Engineer: The target is the bacterial nicotinamide-nucleotide amidohydrolase PncC: MNILFEKIDFLIKELNAKTEKKIARILFNNSMTISVAESCTGGLISSRLTDIAGSSSYIKNNFVTYSNDAKINLLGVNPQTLEEHGAVSEECALEMAEGLYNKLNKDKSSSCDITLSITGIAGPGGATADKNVGLVYVAVKNKYSKKVKKFQINPKHCRKTMKLIFSQKALDFLFEFLQET

The starting design is a 92-residue minibinder: SIMDYKDQLEYSLDNFYDVEEEDLKEQIPITEDVIGQAERSIAALEAKIAAGAAVDPNSPEVRRDRRELRELKMVLAVLRQILAKLRRLRAQ

Folding the sequences together gives this model.
Amino acid sequence: MNILFEKIDFLIKELNAKTEKKIARILFNNSMTISVAESCTGGLISSRLTDIAGSSSYIKNNFVTYSNDAKINLLGVNPQTLEEHGAVSEECALEMAEGLYNKLNKDKSSSCDITLSITGIAGPGGATADKNVGLVYVAVKNKYSKKVKKFQINPKHCRKTMKLIFSQKALDFLFEFLQET
Amino acid sequence: SIMDYKDQLEYSLDNFYDVEEEDLKEQIPITEDVIGQAERSIAALEAKIAAGAAVDPNSPEVRRDRRELRELKMVLAVLRQILAKLRRLRAQ
């Protein structure tokens, strides 16, 4: 039984790994670096990006800011944003990505070219009156611009599948952003 | 849980397209190996159920094992659909 599940885990990884290879090629070819601020994905985006051999050349600082206090203290998310809009919001996702960017580029001795943030409701709980399970925001920022995208994923999926889908949406959005530069 | 794996496999089935030939060359044998392991696990669980049912067909263990068997067969069905899709993509 354990051997079967290990093999299934490996197959799932193999079937879903294409986007991170495309991202790695762009980052390598352009000598660019990325850092990630995760919440609901629990480090899955970072794990997928680091599965690429040589990824230490373009991945710098990744954070799993799982609590509101972590978003405030580590990333400088405005407490009023969390009060007014909640953690799963366009505003919070943008502040997470921008806060990470500013943190890493504060001293001219360190730098990061791109930051990616994600916040969402992976379920089965966590819905509110106006925010359903499967709601997720992904933000990206570079020196010149910042962008955010909202997705609503079908709430039928179990938590592990929801996290997989969230990570895929984040990587797809990142890839689109990289192609526009 | 077994059903969580089924859900993850169904998501993967629905979302892999634009697969390069290099990836298909690797993914088909991997999927075949997983199917073989699933078939062996099902056979082992069938033998376990037969032995347990001979002692007490209504034991909590036998009921649990029968539920797991049904779930593994569902997983196997999804794995076979994945293999069929990979083979169709290769033929294009």

How does it sit on the target?

Analyst: Every structure and binding effect here is a model prediction, not an experimental finding. The binder's first two helices lie against the target's N-terminal helical stretch, covering Leu4, Ile8, Leu11, Ile12 and Leu15. Helix 1 also reaches a second target patch, from His157 to Ile165, while helix 3 touches target Met1 and Leu15.

Engineer: Binder Asp7, in helix 1, hydrogen-bonds to target His157, Thr161 and the backbone of Cys158. Could D7M give the binder a tighter hold?

Analyst: No, the predicted hold stays similar, so the starting design stands. Methionine only rests against His157, and the hydrogen bonds go. New contacts elsewhere, such as binder Ile30 with target Glu14, may offset the loss.

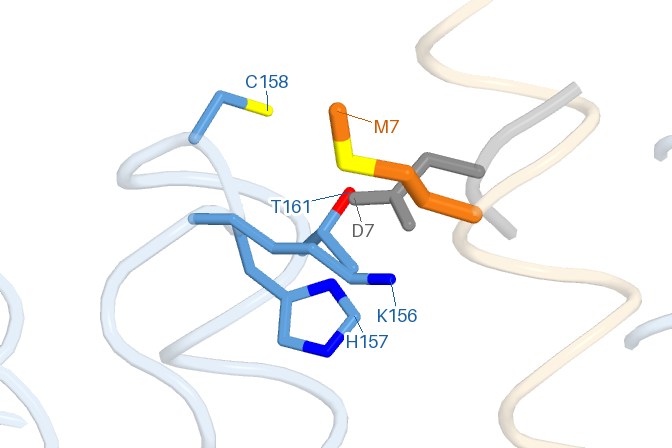
D7M near target His157, Cys158 and Thr161, with the old side chain gray, the new one orange and target residues blue. Only one of the repeated predictions is pictured each time, with dashes for its possible hydrogen bonds; the discussion ignores those that don't recur across predictions.

Engineer: Binder Leu9, also in helix 1, lies against target Ile8 and Ile12. Is L9Y affinity-enhancing, affinity-reducing or neutral?

Analyst: Strongly affinity-reducing in the prediction, so leucine stays. The variant cannot be placed reliably on the target, leaving no contacts to interpret. Possibly tyrosine is too bulky for this aliphatic surface.

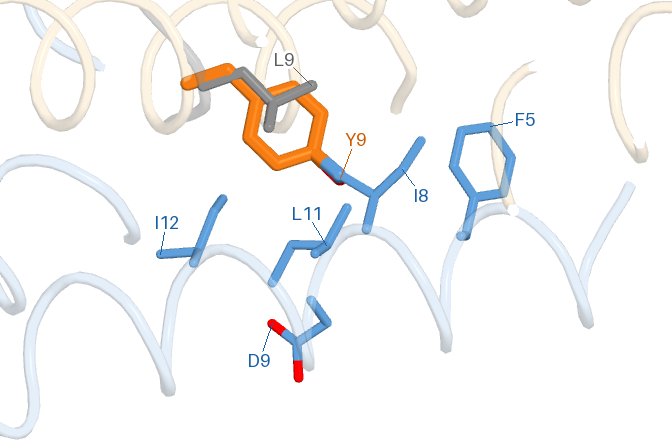
L9Y among target Phe5, Ile8, Asp9, Leu11 and Ile12.

Engineer: Next door, binder Gln8 touches target Ile12, Lys160 and Thr161, and its backbone hydrogen-bonds to that threonine. After Q8M, does the binder attach better?

Analyst: Yes, it is predicted to attach better, and this becomes the best design so far. Methionine keeps the same partners and the backbone bond. Its nonpolar side chain probably suits the isoleucine and the lysine's hydrocarbon stem better than an amide does.

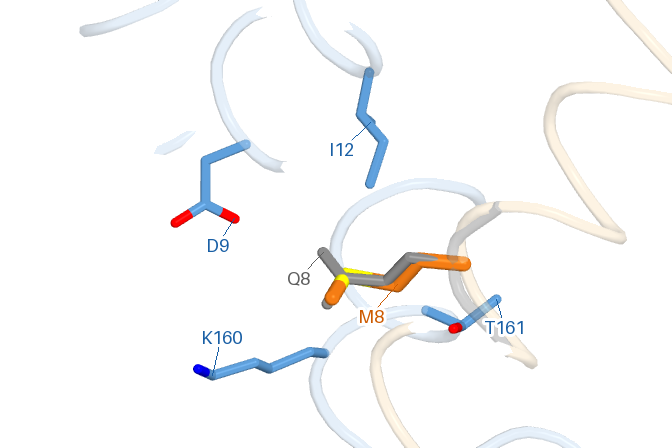
Q8M beside target Ile12, Lys160 and Thr161.

Engineer: Binder Phe16, in the loop after helix 1, leans on target Leu15. Could adding F16L tighten the hold?

Analyst: Yes, a tighter hold is predicted, and the change is carried forward. The leucine only grazes Leu15, but binder Ser12 regains a contact with that residue that it loses with Q8M, and binder Tyr17 shows its backbone bond to target Lys18. A smaller side chain may let its neighbours settle.

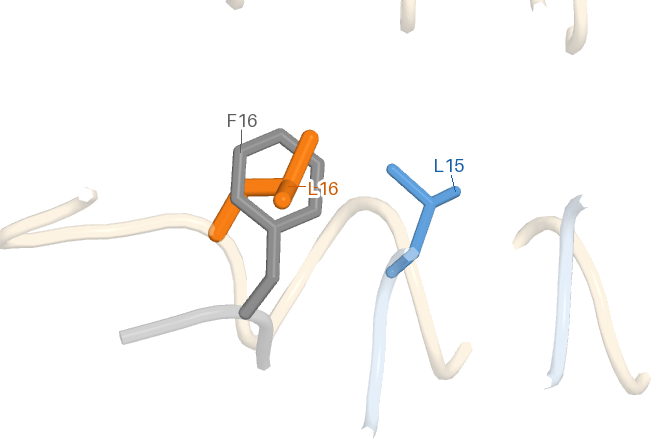
F16L next to target Leu15.

Engineer: In helix 2, binder Asp33 lies against target Lys7 and forms a salt bridge with it. How would you classify D33T?

Analyst: As sharply affinity-reducing, by prediction, so Asp33 is kept. Threonine has no charge and hardly reaches the lysine, which suggests that the salt bridge matters.

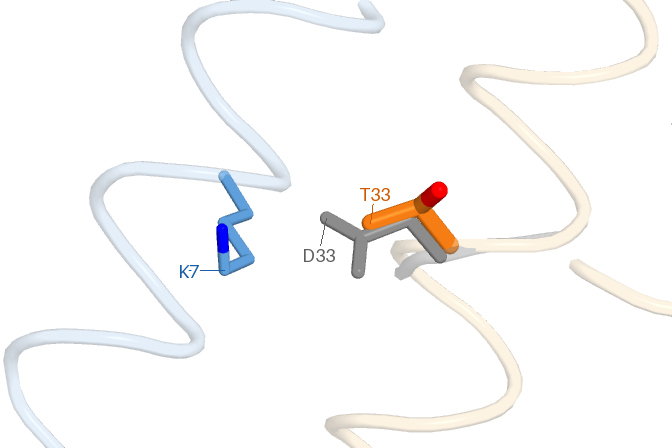
D33T next to target Lys7.

Engineer: Binder Met8 sits against target Ile12, Lys160 and Thr161, while binder Glu26 in helix 2 is near the like charge of target Glu14. Does the binder attach better with M8H and E26H together?

Analyst: No, it is expected to attach far less well, and both are dropped. Binder His8 retains only target Ile12, and His26 finds no lasting partner. Lost packing at position 8 is a plausible cause, though the two effects cannot be separated.

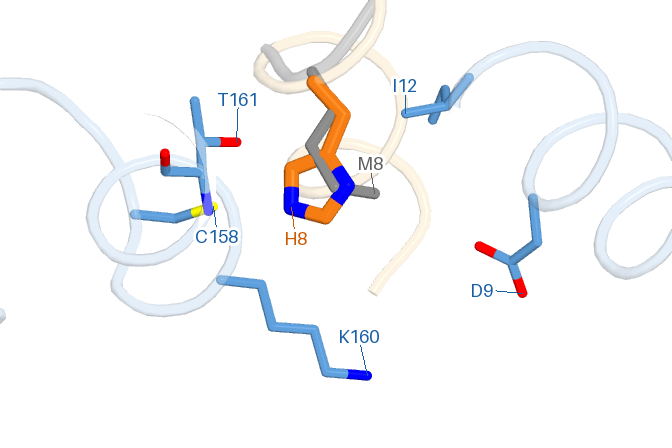
M8H with target Ile12, Lys160 and Thr161.

Engineer: Binder Ser41, in helix 2, just brushes target Leu4. Could S41T give a firmer grip?

Analyst: No, the modelled grip stays similar, and serine remains. Threonine reaches target Met1 and Leu4, but extra contact at this end of the interface seems to add little.

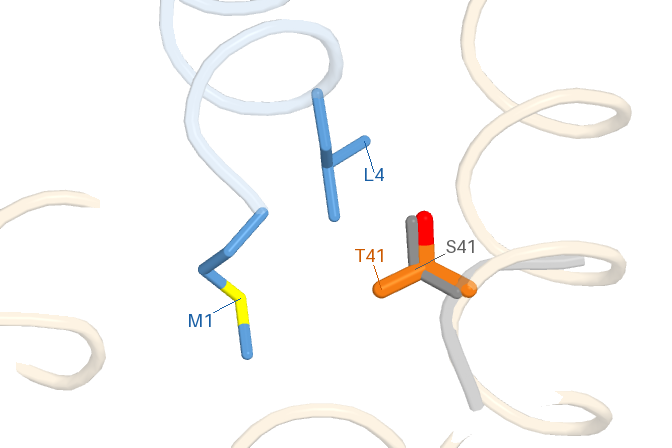
S41T near target Met1 and Leu4.

Engineer: Classify D7W with S41A, which replaces both that serine and the aspartate bonded to target His157, Cys158 and Thr161.

Analyst: Affinity-reducing by a large computed margin, so neither is kept. Tryptophan touches His157 and Thr161 without the hydrogen bonds, and binder Tyr11 loses target Thr161 and Leu164. Alanine, like serine, scarcely meets target Leu4. The contacts point toward the bulky ring, although it is not tested alone.

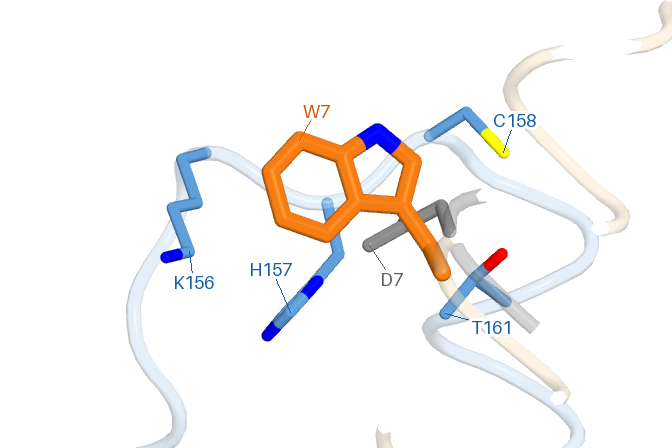
D7W beside target Lys156, His157, Cys158 and Thr161.

Engineer: Binder Gln37, in helix 2, rests on target Ile3, Leu4 and Lys7. Is attachment better after Q37E?

Analyst: No, it is predicted to be about as before, so glutamine stays. Glutamate keeps those contacts and adds a salt bridge to Lys7. However, binder Arg40 now sits near that lysine, and their repulsion may cancel the gain.

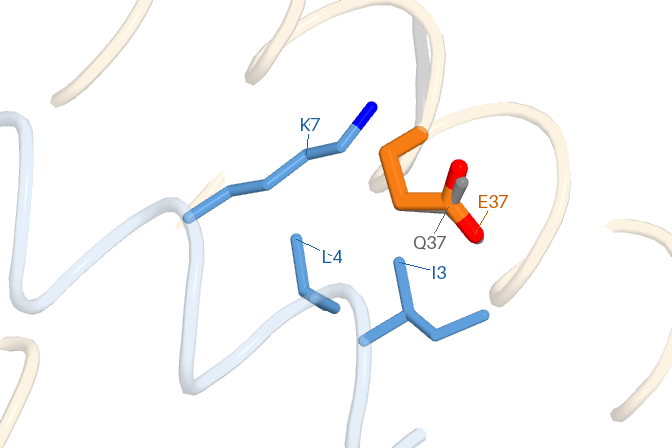
Q37E with target Ile3, Leu4 and Lys7.

Engineer: Early in helix 1, binder Asp4 touches target Cys158. Could D4I strengthen the hold?

Analyst: No, the predicted hold is much looser, and Asp4 stays. Isoleucine touches target Lys160 as well as Cys158, but binder Tyr5 loses its packing and hydrogen bond with target Asp9. The added nonpolar contact apparently does not repay disturbing that neighbour.

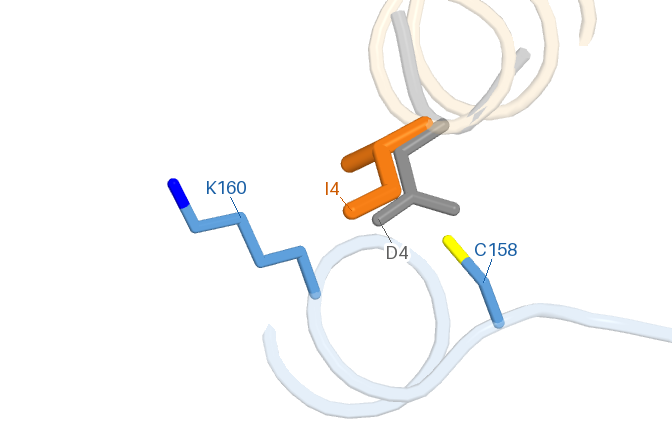
D4I near target Cys158 and Lys160.

Engineer: Binder Ile30, in helix 2, covers target Phe10 and Leu11. Which class does I30T fall into?

Analyst: Neutral for predicted affinity, leaving the best design so far unchanged. Threonine meets both residues, perhaps because it shares isoleucine's branched shape.

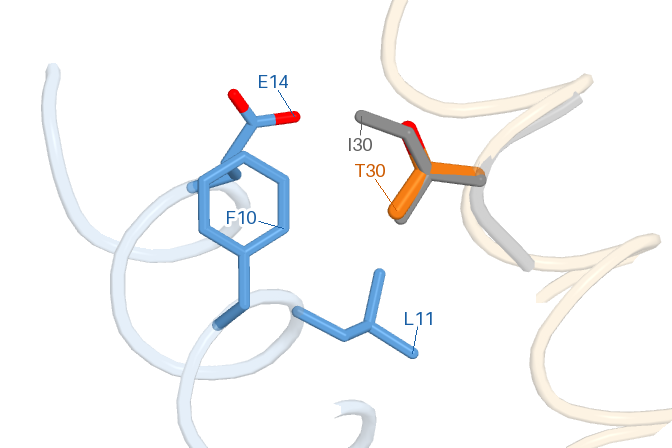
I30T beside target Phe10, Leu11 and Glu14.

Engineer: Binder Leu16 only skims target Leu15, and binder Glu26 still faces target Glu14. With L16I and E26R, does the binder attach better?

Analyst: Yes, the prediction has it attaching better, making this the best design so far. Ile16 packs against Leu15, while Arg26 forms a salt bridge with Glu14, despite lying near positive target Lys21. Binder Asn15 also gains a hydrogen bond to target Asn16. Turning repulsion into attraction and improving the loop's fit could both help, but neither can take sole credit.

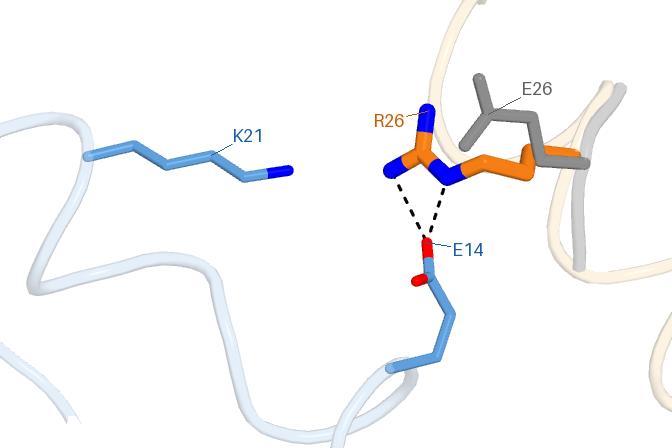
E26R with target Glu14 and Lys21.

Engineer: In helix 1, binder Tyr11 spans target Thr161, Leu164 and Ile165. Could Y11L make the hold tighter?

Analyst: No, a far looser hold is computed, so tyrosine stays. The leucine touches target Ile165 and Gln168, and binder Asp7 loses its bonds to target Cys158 and Thr161. The ring probably helps seat this part of the helix.

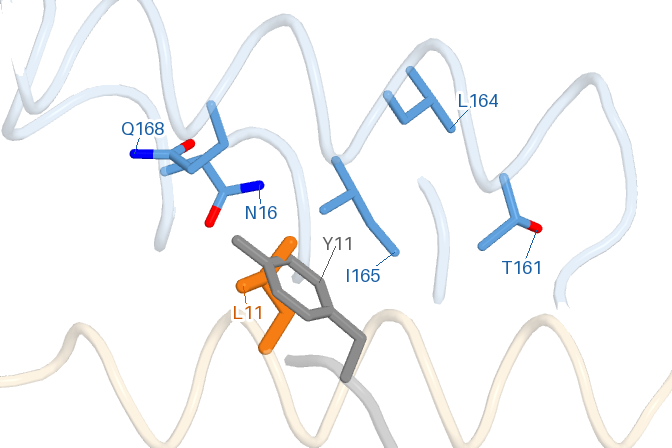
Y11L among target Thr161, Leu164, Ile165 and Gln168.

Engineer: Y11H with T31W changes that same tyrosine and binder Thr31, which meets target Leu11 from helix 2. Enhancing, reducing or neutral?

Analyst: Heavily affinity-reducing, as modelled, and neither is carried forward. Histidine keeps target Thr161 and Ile165 but misses Leu164. Tryptophan reaches target Leu11 and Leu15, while binder Asn15 loses its bonds to target Asn16 and Lys18. The smaller ring at 11, crowding at 31, or both could be responsible.

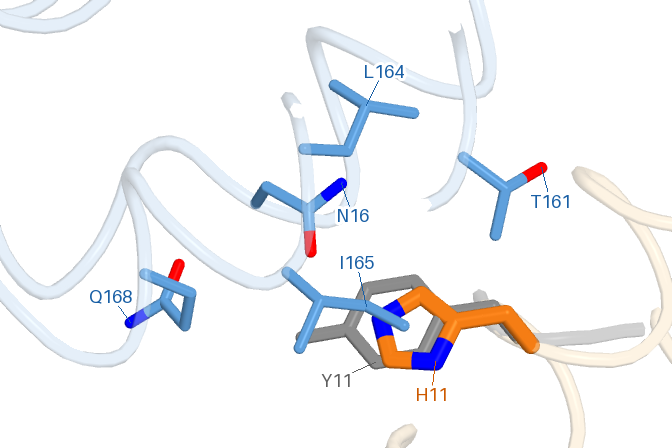
Y11H near target Thr161, Leu164 and Ile165.

Engineer: Binder Tyr17, in the loop, bonds to target Lys18 through its backbone. Does Y17D improve attachment?

Analyst: No, expected attachment is much the same, and Tyr17 remains. A salt bridge to Lys18 replaces the backbone bond, while binder Asn15 loses its bond to target Asn16. It may be an even trade.

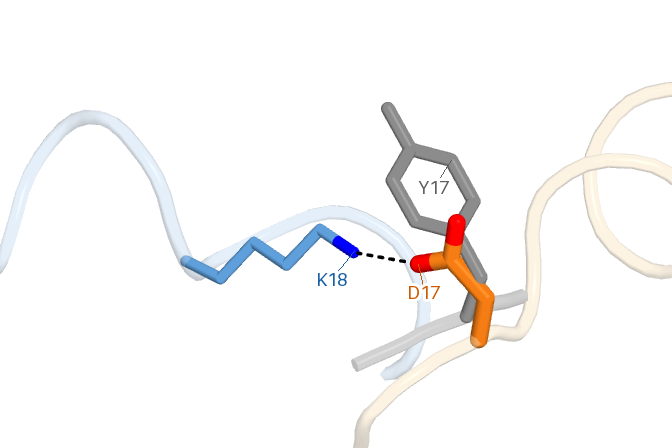
Y17D next to target Lys18.

Engineer: Binder Asp7 bonds to target His157, Cys158 and Thr161, whereas binder Glu20 in the loop has no regular partner. Could D7Y with E20W give a tighter hold?

Analyst: No, the modelled hold is much looser, so both are set aside. Tryptophan finds target Arg25, but tyrosine merely touches His157, and binder Tyr5 and Met8 lose hydrogen bonds too. As with D7W, a large ring may unseat helix 1 where flexible methionine is tolerated, though a second change again clouds the cause.

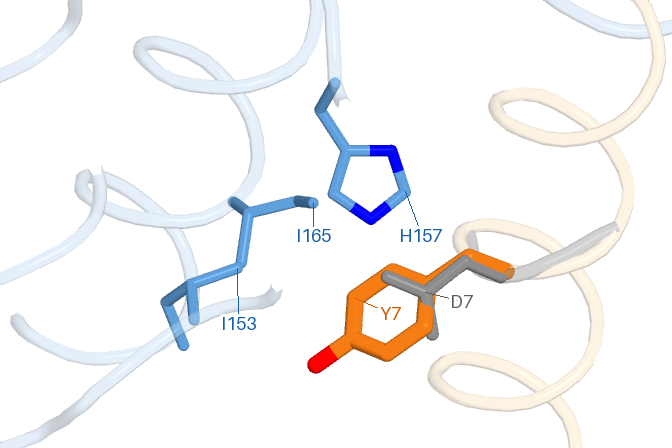
D7Y near target Ile153, His157 and Ile165, with the old binder laid onto the new pose.

Engineer: Back at binder Tyr17, with its backbone bond to target Lys18, how does Y17H classify?

Analyst: Neutral in the prediction, so it is not adopted. Histidine keeps that bond, although binder Asn15 loses its bonds to target Asn16 and Lys18. A contact made through the backbone plausibly depends little on the side chain.

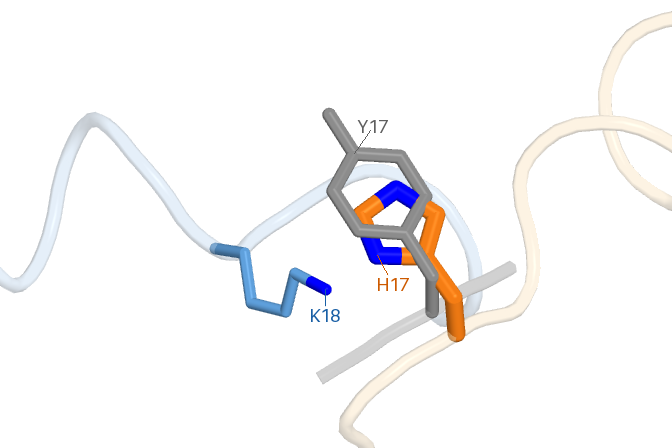
Y17H beside target Lys18.

Engineer: Which design is best overall?

Analyst: The one differing from the start by Q8M, F16I and E26R. It is predicted to bind far better than the starting design, with a confidently modelled interface. Its sequence is: SIMDYKDMLEYSLDNIYDVEEEDLKRQIPITEDVIGQAERSIAALEAKIAAGAAVDPNSPEVRRDRRELRELKMVLAVLRQILAKLRRLRAQ

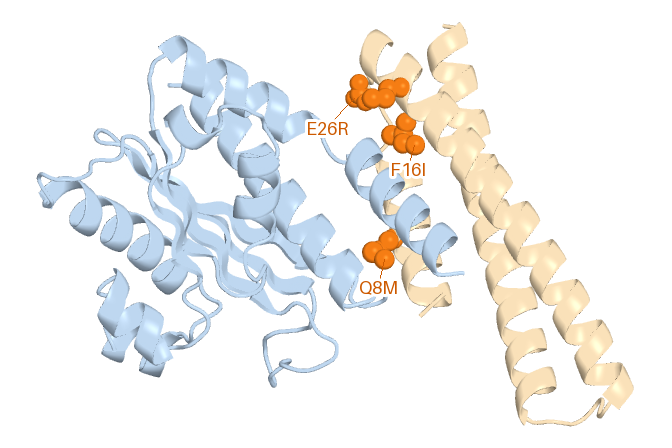
The whole final complex, with the target pale blue, the binder pale orange and the side chains that differ from the start as orange spheres.

Engineer: What does this target want from a binder?

Analyst: The predictions favor moderately sized nonpolar side chains against target Ile8, Ile12 and Leu15, supplied by binder Met8, Leu9 and Ile16. At the patch around target Thr161, they favor binder Tyr11 for packing and Asp4 beside target Cys158, with hydrogen-bonding Asp7 between them, although methionine is tolerated there. They also favor opposite charges along the flank: binder Asp33 against target Lys7 and, on the evidence of a paired change, binder Arg26 against target Glu14.

Binder positions 17, 30, 37 and 41 accept the single changes tried without a clear gain, so an added contact or salt bridge is not enough in itself. The predictions argue against tyrosine at 9, isoleucine at 4, a smaller residue at 11 and removing the charge at 33. Less certainly, since these appear only in pairs, they also disfavor histidine at 8 and large rings at 7 or 31.